The binder covered a patch of strands and neighbouring loops on a ubiquitin from Rhizophagus, where a tryptophan and several aliphatic side chains lay among lysines and an arginine. It was a 93-residue minibinder that met this surface with its first and third helices. All structures and outcomes here came from prediction, with no affinity measured.

Target sequence: MFNILVKAHSFKTRIDVDSNDTIQQVKHKIQERHDIDVDKQDLYLGGKKLENKRTLRYYNIGQNDSIQLNQINIPGGIEIIVKNQKNNKPTILQVKSSYTIEEVKRKYEEEDGLSANCLKFIYNGKELENHRLLSDYCIKGKDIIWLVARVNGA

Starting binder: SSFLKARKALLEAMIDPLLIQVATIMQREENANKKEKKKNLKELKKVRKEFKKVRKKLKKVYKELGTGGKQEKENEENLKAIDAMIRRMRAEL

Predicted starting complex, target first:
């Protein structure tokens, strides 16, 4: 049992943790203290995003270490549908209209596992550009984005 | 061999626009009336024909280079997906 510092944009807090705690269990402890839903938390160590299933021991996090909390705020969030052209299989993503296309592709990667770098998103006959926002394309809730993926050469 | 690698790259680049055309047709199909559905089906058949032509050329290049097995499997799967889309669109008419 030891104490770590959690730095957020608007506050700092100390929490008691165990080296065997997973990142998800740490997020639950933060939720208890600050009422931030676990699914709205991203935790970072030195710019590296911490994976929910890994332990503090895995990251060598010990007494008085600090981690950064990036709160994912989805007030007014929307659900969009991404269909993989190859199999017509839909994946539902929770996003905001202010997300960039790159951010949506990375969220898709988290859900499905296909590398974001291999994805082309198609909407209204256009390939969506990574730096643009969903709102730039007027993409609304329940809209369908078609996905084309290419495997790298062997 | 540098000629074959350049030909491979050119043919592979032709696949991407064809798959984008498929995605575009399928998005239009979501809200299409019967007249638009017939037009979409006709366009998808044309895209299928071109995709198959490019795939045939790529198979020859892959064989000569001794590479491209993963890409050829992907092309086969995409052609099967296009065929399934065509069958589904016919049934809905």
């Amino acid at each position: 049992m030891f104490n770590i510092l959690v730095k957020a944009h608007s506050f700092k807090t100390r929490i008691d943790v165990d080296s065997n705690d997973t990142i998800q269990q740490v997020k639950h402890k933060i939720q208890e203290r600050h009422d931030i839903d676990v699914d709205k938390q991203d935790l970072y160590l030195g710019g590296k995003k911490l994976e929910n299933k890994r332990t503090l021991r895995y990251y060598n996090i010990g007494q008085n270490d600090s981690i950064q909390l990036n709160q994912i705020n989805i007030p007014g969030g929307i659900e969009i549908i991404v269909k993989n052209q190859k199999n017509n299989k839909p994946t539902i993503l929770q996003v905001k209209s202010s997300y960039t296309i790159e951010e949506v592709k990375r969220k898709y990667e988290e859900e499905d596992g296909l590398s974001a770098n291999c994805l082309k998103f198609i909407y209204n006959g256009k390939e969506l550009e990574n730096h643009r926002l969903l709102s730039d394309y007027c993409i609304k809730g329940k809209d369908i984005i078609w996905l084309v993926a290419r495997v790298n050469g062997a | 061999s540098s000629f074959l690698k350049a030909r491979k790259a050119l043919l592979e680049a032709m696949i991407d626009p064809l798959l984008i055309q498929v995605a575009t047709i399928m998005q239009r199909e979501e809200n299409a009336n019967k007249k638009e559905k017939k037009k979409n089906l006709k366009e998808l058949k044309k895209v299928r024909k071109e995709f198959k032509k490019v795939r045939k050329k790529l198979k020859k290049v892959y064989k000569e280079l001794g590479t491209g097995g993963k890409q050829e499997k992907e092309n086969e799967e995409n052609l099967k997906a296009i065929d399934a889309m065509i069958r589904r669109m016919r049934a809905e008419l």

Each candidate was compared with the parent sequence, meaning the best design up to that point. The first carried N78H in helix 3, where the asparagine had only grazed the target's K86. The replacement was predicted to be tolerated, with no real gain, and was not kept. The histidine brushed the target's Q85, V148 and A149, apparently exchanging one marginal contact for others.

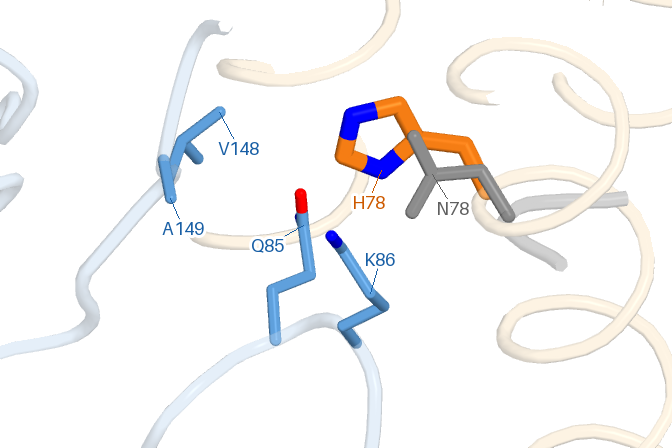
N78H beside target residues Q85, K86, V148 and A149, with the old side chain gray, the new one orange and the target's residues blue. The close-ups each come from a single predicted structure, whose polar contacts are dashed; the description keeps to bonds found in a majority of the models.

E74K reversed a charge on helix 3. The glutamate had lain against the target's R150 and V151, forming a salt bridge with the arginine and a hydrogen bond to the valine's backbone. This candidate was a poorer predicted binder. It could not be placed with confidence, but a lysine here would lose the salt bridge and probably be repelled by R150.

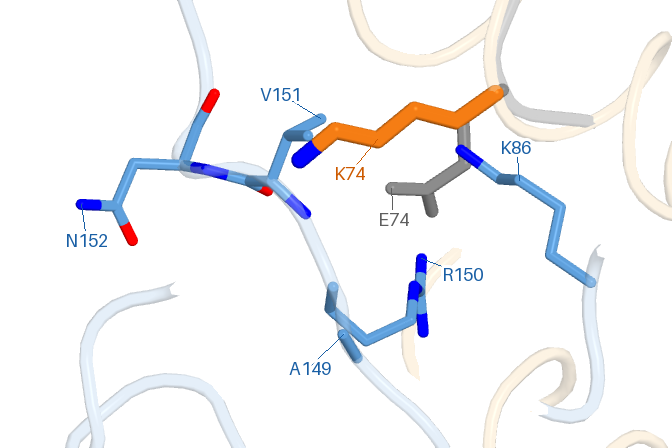
E74K laid onto the parent's pose, with target residues K86, R150 and V151.

On helix 1, Q27L replaced a glutamine that rested on the target's Y123 and W146 and hydrogen-bonded to the backbone of N124. The change was expected to hurt. No reliable pose emerged, though leucine's inability to make a side-chain hydrogen bond offered a plausible reason.

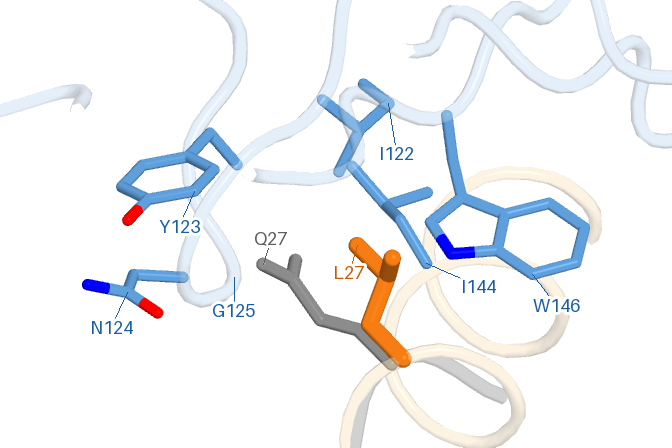
Q27L laid onto the parent's pose, with target residues Y123, N124 and W146.

E74D shortened the acid facing the target's R150 and V151 by one methylene. It was predicted to bind better and became the parent sequence. The aspartate stayed against V151 and formed salt bridges with both K86 and R150, while the binder's R88 gained a contact with the target's N88. The shorter side chain seemed to hold its charge where both basic residues could share it.

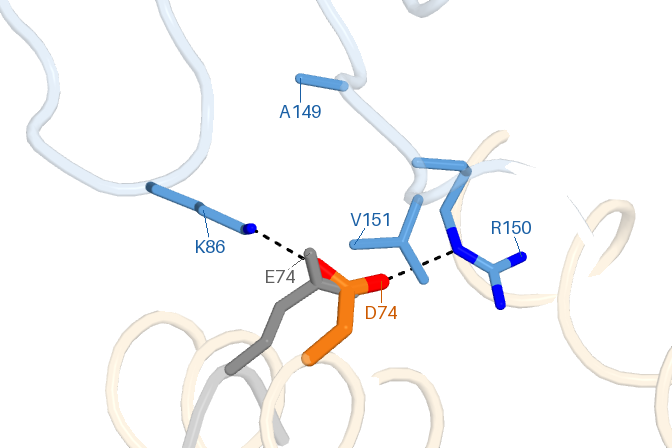
E74D with target residues K86, R150 and V151.

The next candidate combined M26Q, at a helix 1 methionine lying on the target's W146, with D74S, at the aspartate bridging the target's K86 and R150. By the model, it was far less likely to bind, and its placement was uncertain. One replacement made a hydrophobic contact polar and the other removed a charge, so either or both could have been responsible.

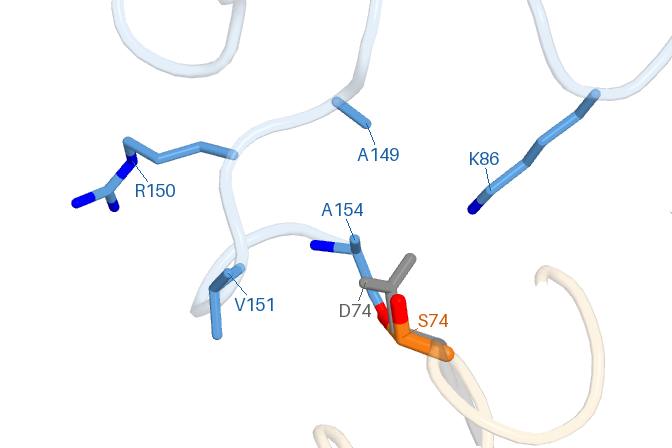
D74S with target residues K86, R150 and V151.

D74Q, made alone, put a neutral amide in place of that same bridging aspartate. This was predicted to be severely damaging, and no dependable complex was obtained. Glutamine is nearly the size of the glutamate that had served here originally, which pointed to the missing negative charge more than to the added length.

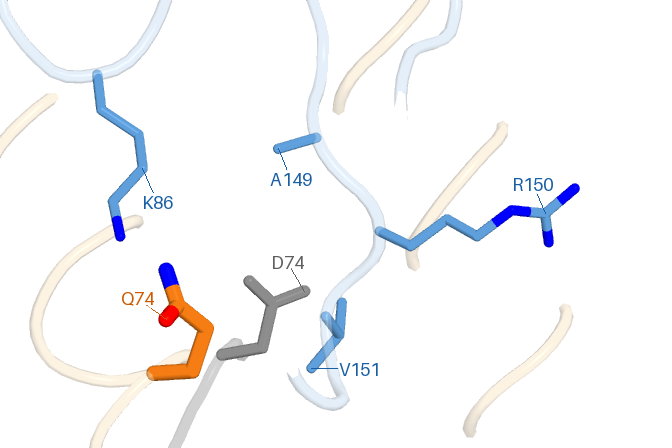
D74Q with target residues K86, R150 and V151.

Q71E introduced an acid one turn earlier in helix 3, where the glutamine leaned on the target's V151. Predicted binding was essentially unchanged, and the parent sequence stood. The glutamate met the target's G153 and hydrogen-bonded to the backbone of A154, and the binder's N78 settled against the target's K86. Contacts at the very end of the target chain, which may be mobile, were perhaps worth little.

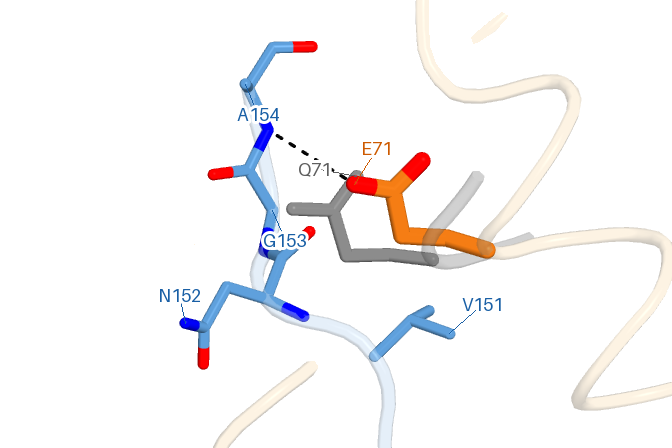
Q71E with target residues V151, G153 and A154.

D16E lengthened a helix 1 aspartate that formed salt bridges with the target's K120 and R150. The candidate was predicted to bind worse. Its glutamate engaged only K120; elsewhere, the binder's D74 lost its bridge to R150, and its R88 left the target's N88. With the charge unchanged, the likely cause was that extra reach disturbed the arrangement around the arginine.

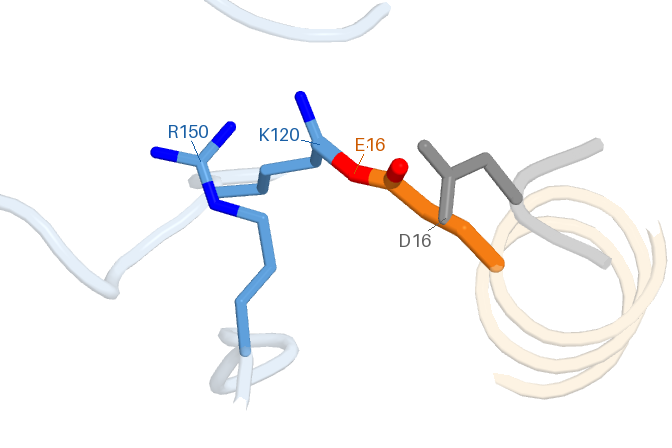
D16E with target residues K120 and R150.

A turn further along, L19H replaced a leucine nestled against the target's V148 and R150. The result was a better predicted binder, and the histidine was carried forward. It retained the V148 contact and hydrogen-bonded to the target's Q85, including through a backbone bond. The binder's Q27 gained contacts with the target's N124, and its M85 with W146, although some others lapsed, including the bond from its A23 to Q85. Histidine may have suited a site that offered both a hydrophobic surface and a polar partner.

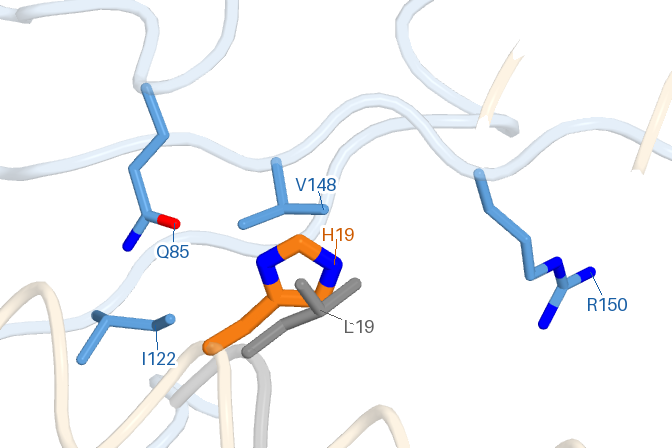
L19H with target residues Q85, V148 and R150.

N78W and A81W together placed tryptophans on successive turns of helix 3, where the asparagine had skimmed the target's K86 and the alanine had sat against it. The pair was expected to hurt badly. W78 hydrogen-bonded to the target's Q85, and W81 spread over Q85, K86, N87 and W146 and bonded to N88. However, the binder's H19 lost a hydrogen bond to Q85, its M85 left that residue, and its E77 came off K86. The bulky rings probably displaced more useful interactions than they supplied, though neither was tested alone.

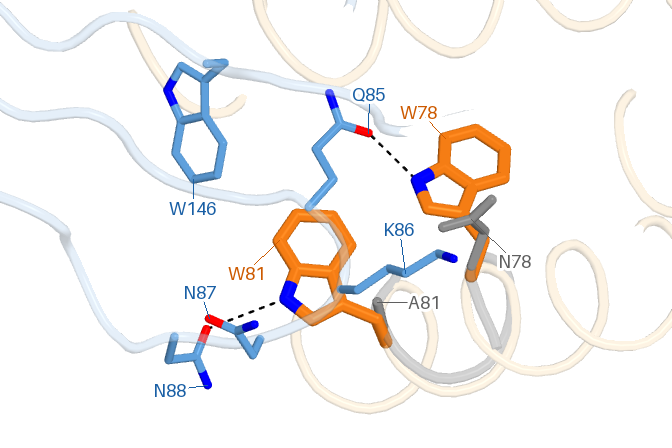
N78W and A81W with target residues Q85, K86, N88 and W146.

M26I exchanged the methionine on the target's W146 for another hydrophobic residue. The model made this candidate much less likely to bind and gave it no trustworthy pose. Hydrophobicity alone seemed insufficient: isoleucine branches next to the backbone, which may have fitted poorly between the helix and the indole ring.

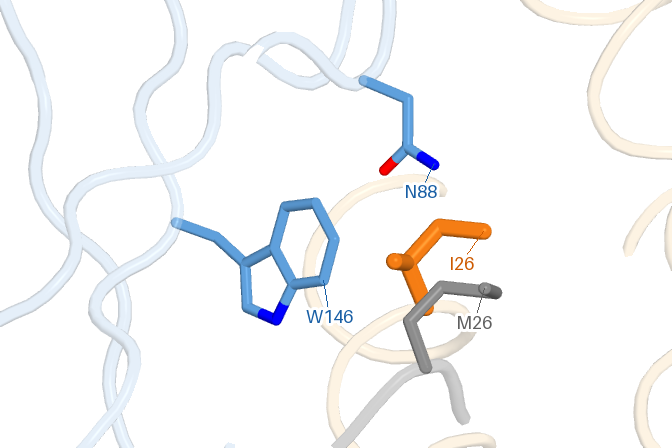
M26I with target residues N88 and W146.

K70A and N78D changed two helix 3 residues that made only glancing contact, with the target's V151 and K86 respectively. The combination was predicted to be advantageous, and both entered the parent sequence. D78 formed a salt bridge with the target's R150, while the binder's A70, K73 and D74 engaged the target's N152. The hydrogen bonds from the binder's H19 to Q85 were lost, as was one from its Q27 to N124. Another acid and one fewer lysine plausibly suited this basic surface, but the credit could not be divided.

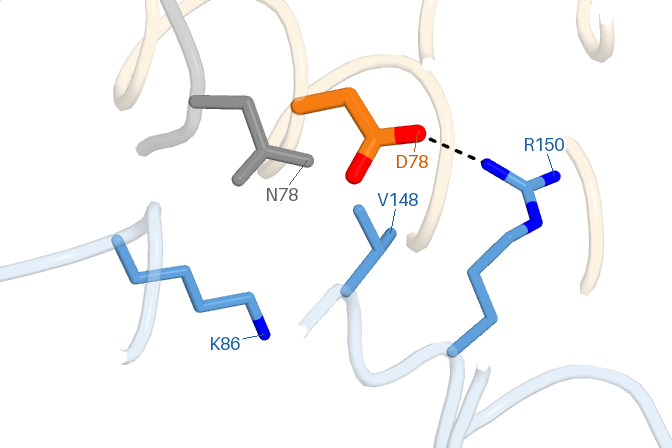
N78D with target residues K86, V148 and R150.

Nearby, N75H replaced an asparagine that hydrogen-bonded to the target's R150. Predicted binding worsened. The histidine found no lasting partner, the binder's A70 and K73 withdrew from the target's N152, and its D74 no longer lay against R150. Hydrogen bonds from helix 1 to the target's Q85 and N124 returned without making up the difference, suggesting that the asparagine helped seat helix 3.

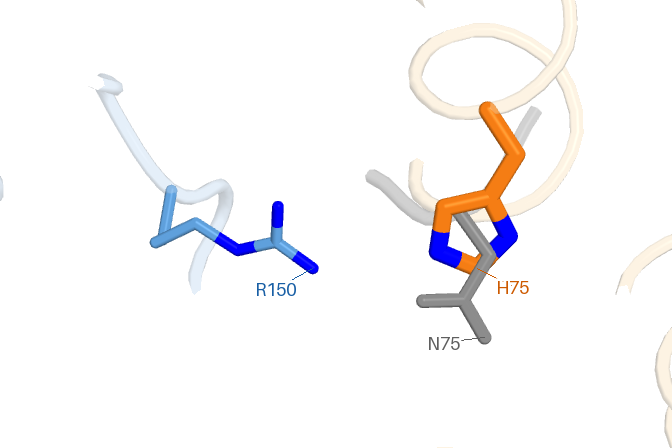
N75H with target residue R150.

H19Y and A81K altered both contacting helices. The histidine had by now been hydrogen-bonding to the target's K120 and touching V148, while the alanine lay against the target's K86. This was a far poorer predicted binder, with no convincing placement. Tyrosine may have been too large, or the new lysine may have been crowded and repelled by K86; the pairing left that open.

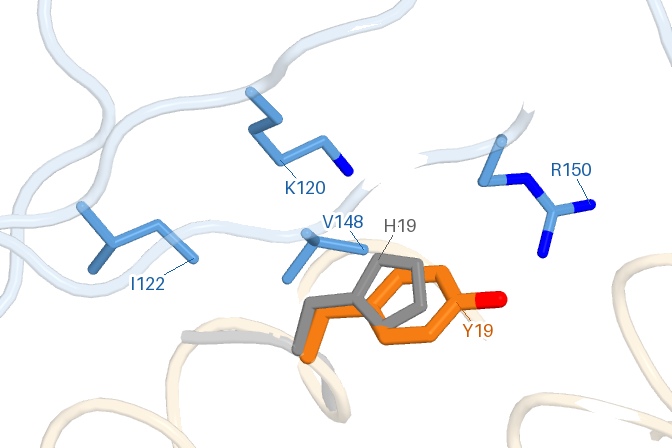
H19Y laid onto the parent's pose, with target residues K120, V148 and R150.

I20Q put an amide where a helix 1 isoleucine had covered the target's I122 and G125. It was predicted to bind much worse. The complex could not be modelled reliably, but a polar group would be a poor match for the aliphatic surface of I122.

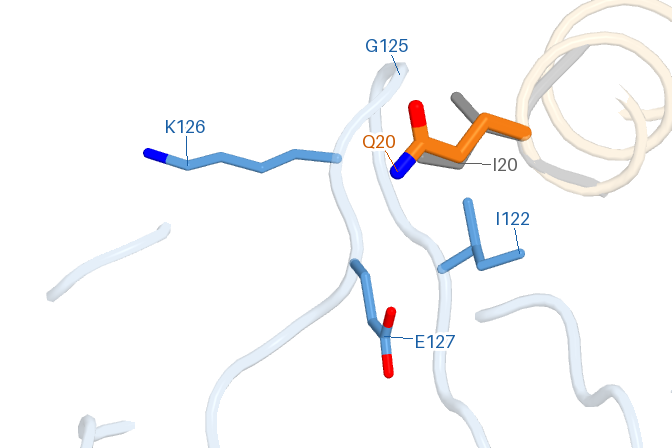
I20Q laid onto the parent's pose, with target residues I122, G125 and E127.

M26L offered leucine in place of the methionine against the target's W146. The replacement was expected to help and was kept. Leucine maintained that contact and also reached the target's Q85, while the binder's H19 regained its backbone hydrogen bond with Q85 and met the target's R150. Like methionine, and unlike isoleucine, leucine is unbranched at the beta carbon, and it lacks glutamine's polarity, so shape and hydrophobicity probably both mattered.

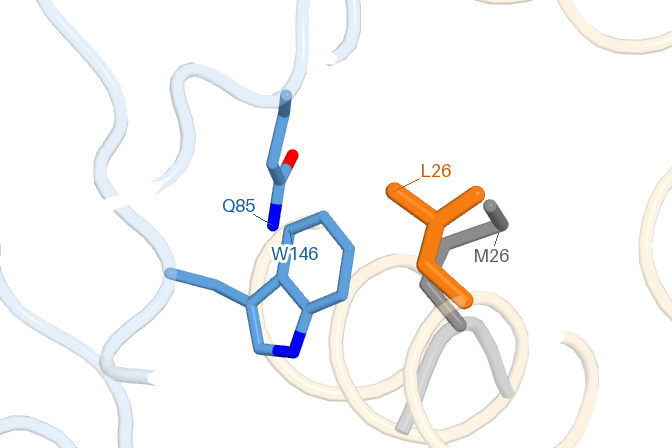
M26L with target residues Q85 and W146.

E72D shortened a helix 3 glutamate that had no persistent contact with the target. It was predicted to be neutral and was not adopted. The aspartate likewise found no partner, consistent with a position outside the interface.

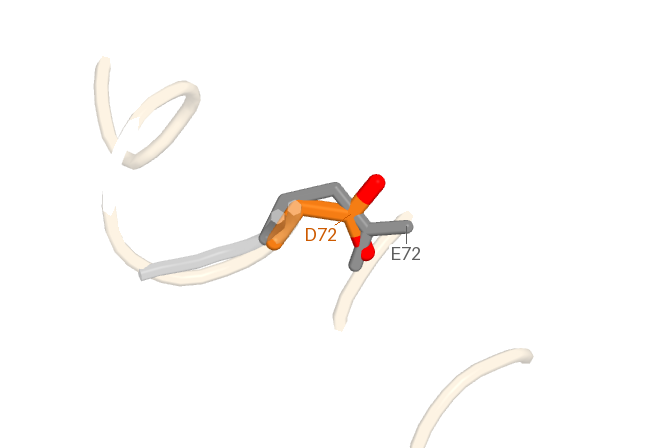
E72D, with no target residue close enough to be drawn.

The best design overall carried L19H, M26L, K70A, E74D and N78D. It was a far better predicted binder than the starting sequence, and its interface was modelled with confidence.

Final binder: SSFLKARKALLEAMIDPLHIQVATILQREENANKKEKKKNLKELKKVRKEFKKVRKKLKKVYKELGTGGAQEKDNEEDLKAIDAMIRRMRAEL

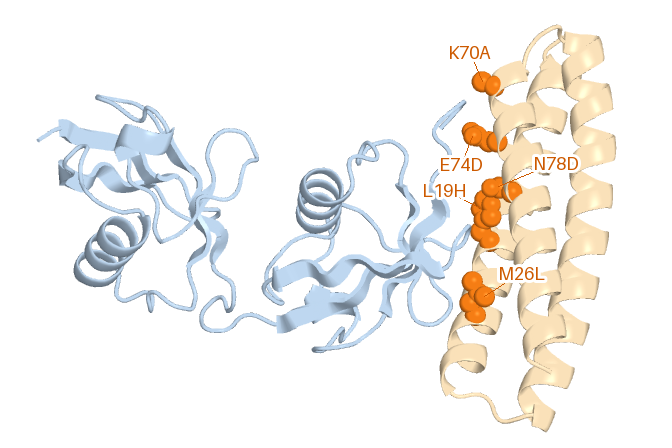
The final complex, with the target pale blue, the binder pale orange and side chains that differ from the start shown as orange spheres.

The predictions favored a first helix that laid hydrophobic side chains across the target's strands, with the binder's I20 and A23 on the target's I122, and its A23 and L26 on W146. Polar binder residues flanked them: D16 paired with the target's K120, H19 linked Q85, K120 and V148, Q27 hydrogen-bonded to W146, and E30 paired with K83, though A23 and E30 were never varied. On helix 3, they favored acids facing the target's K86 and R150, above all aspartate at 74, with asparagine retained at 75. In the final model the binder's D78 made those salt bridges, while D74 lay against R150 and hydrogen-bonded to the target's N152 and G153.

The changes to avoid, by the same predictions, were a neutral or positive residue at binder position 74, a longer acid at 16, glutamine at 20, isoleucine at 26, leucine at 27 and histidine at 75. Tryptophans at 78 and 81 were disfavored as a pair, as was tyrosine at 19 with lysine at 81, leaving a small side chain the safer choice at 81.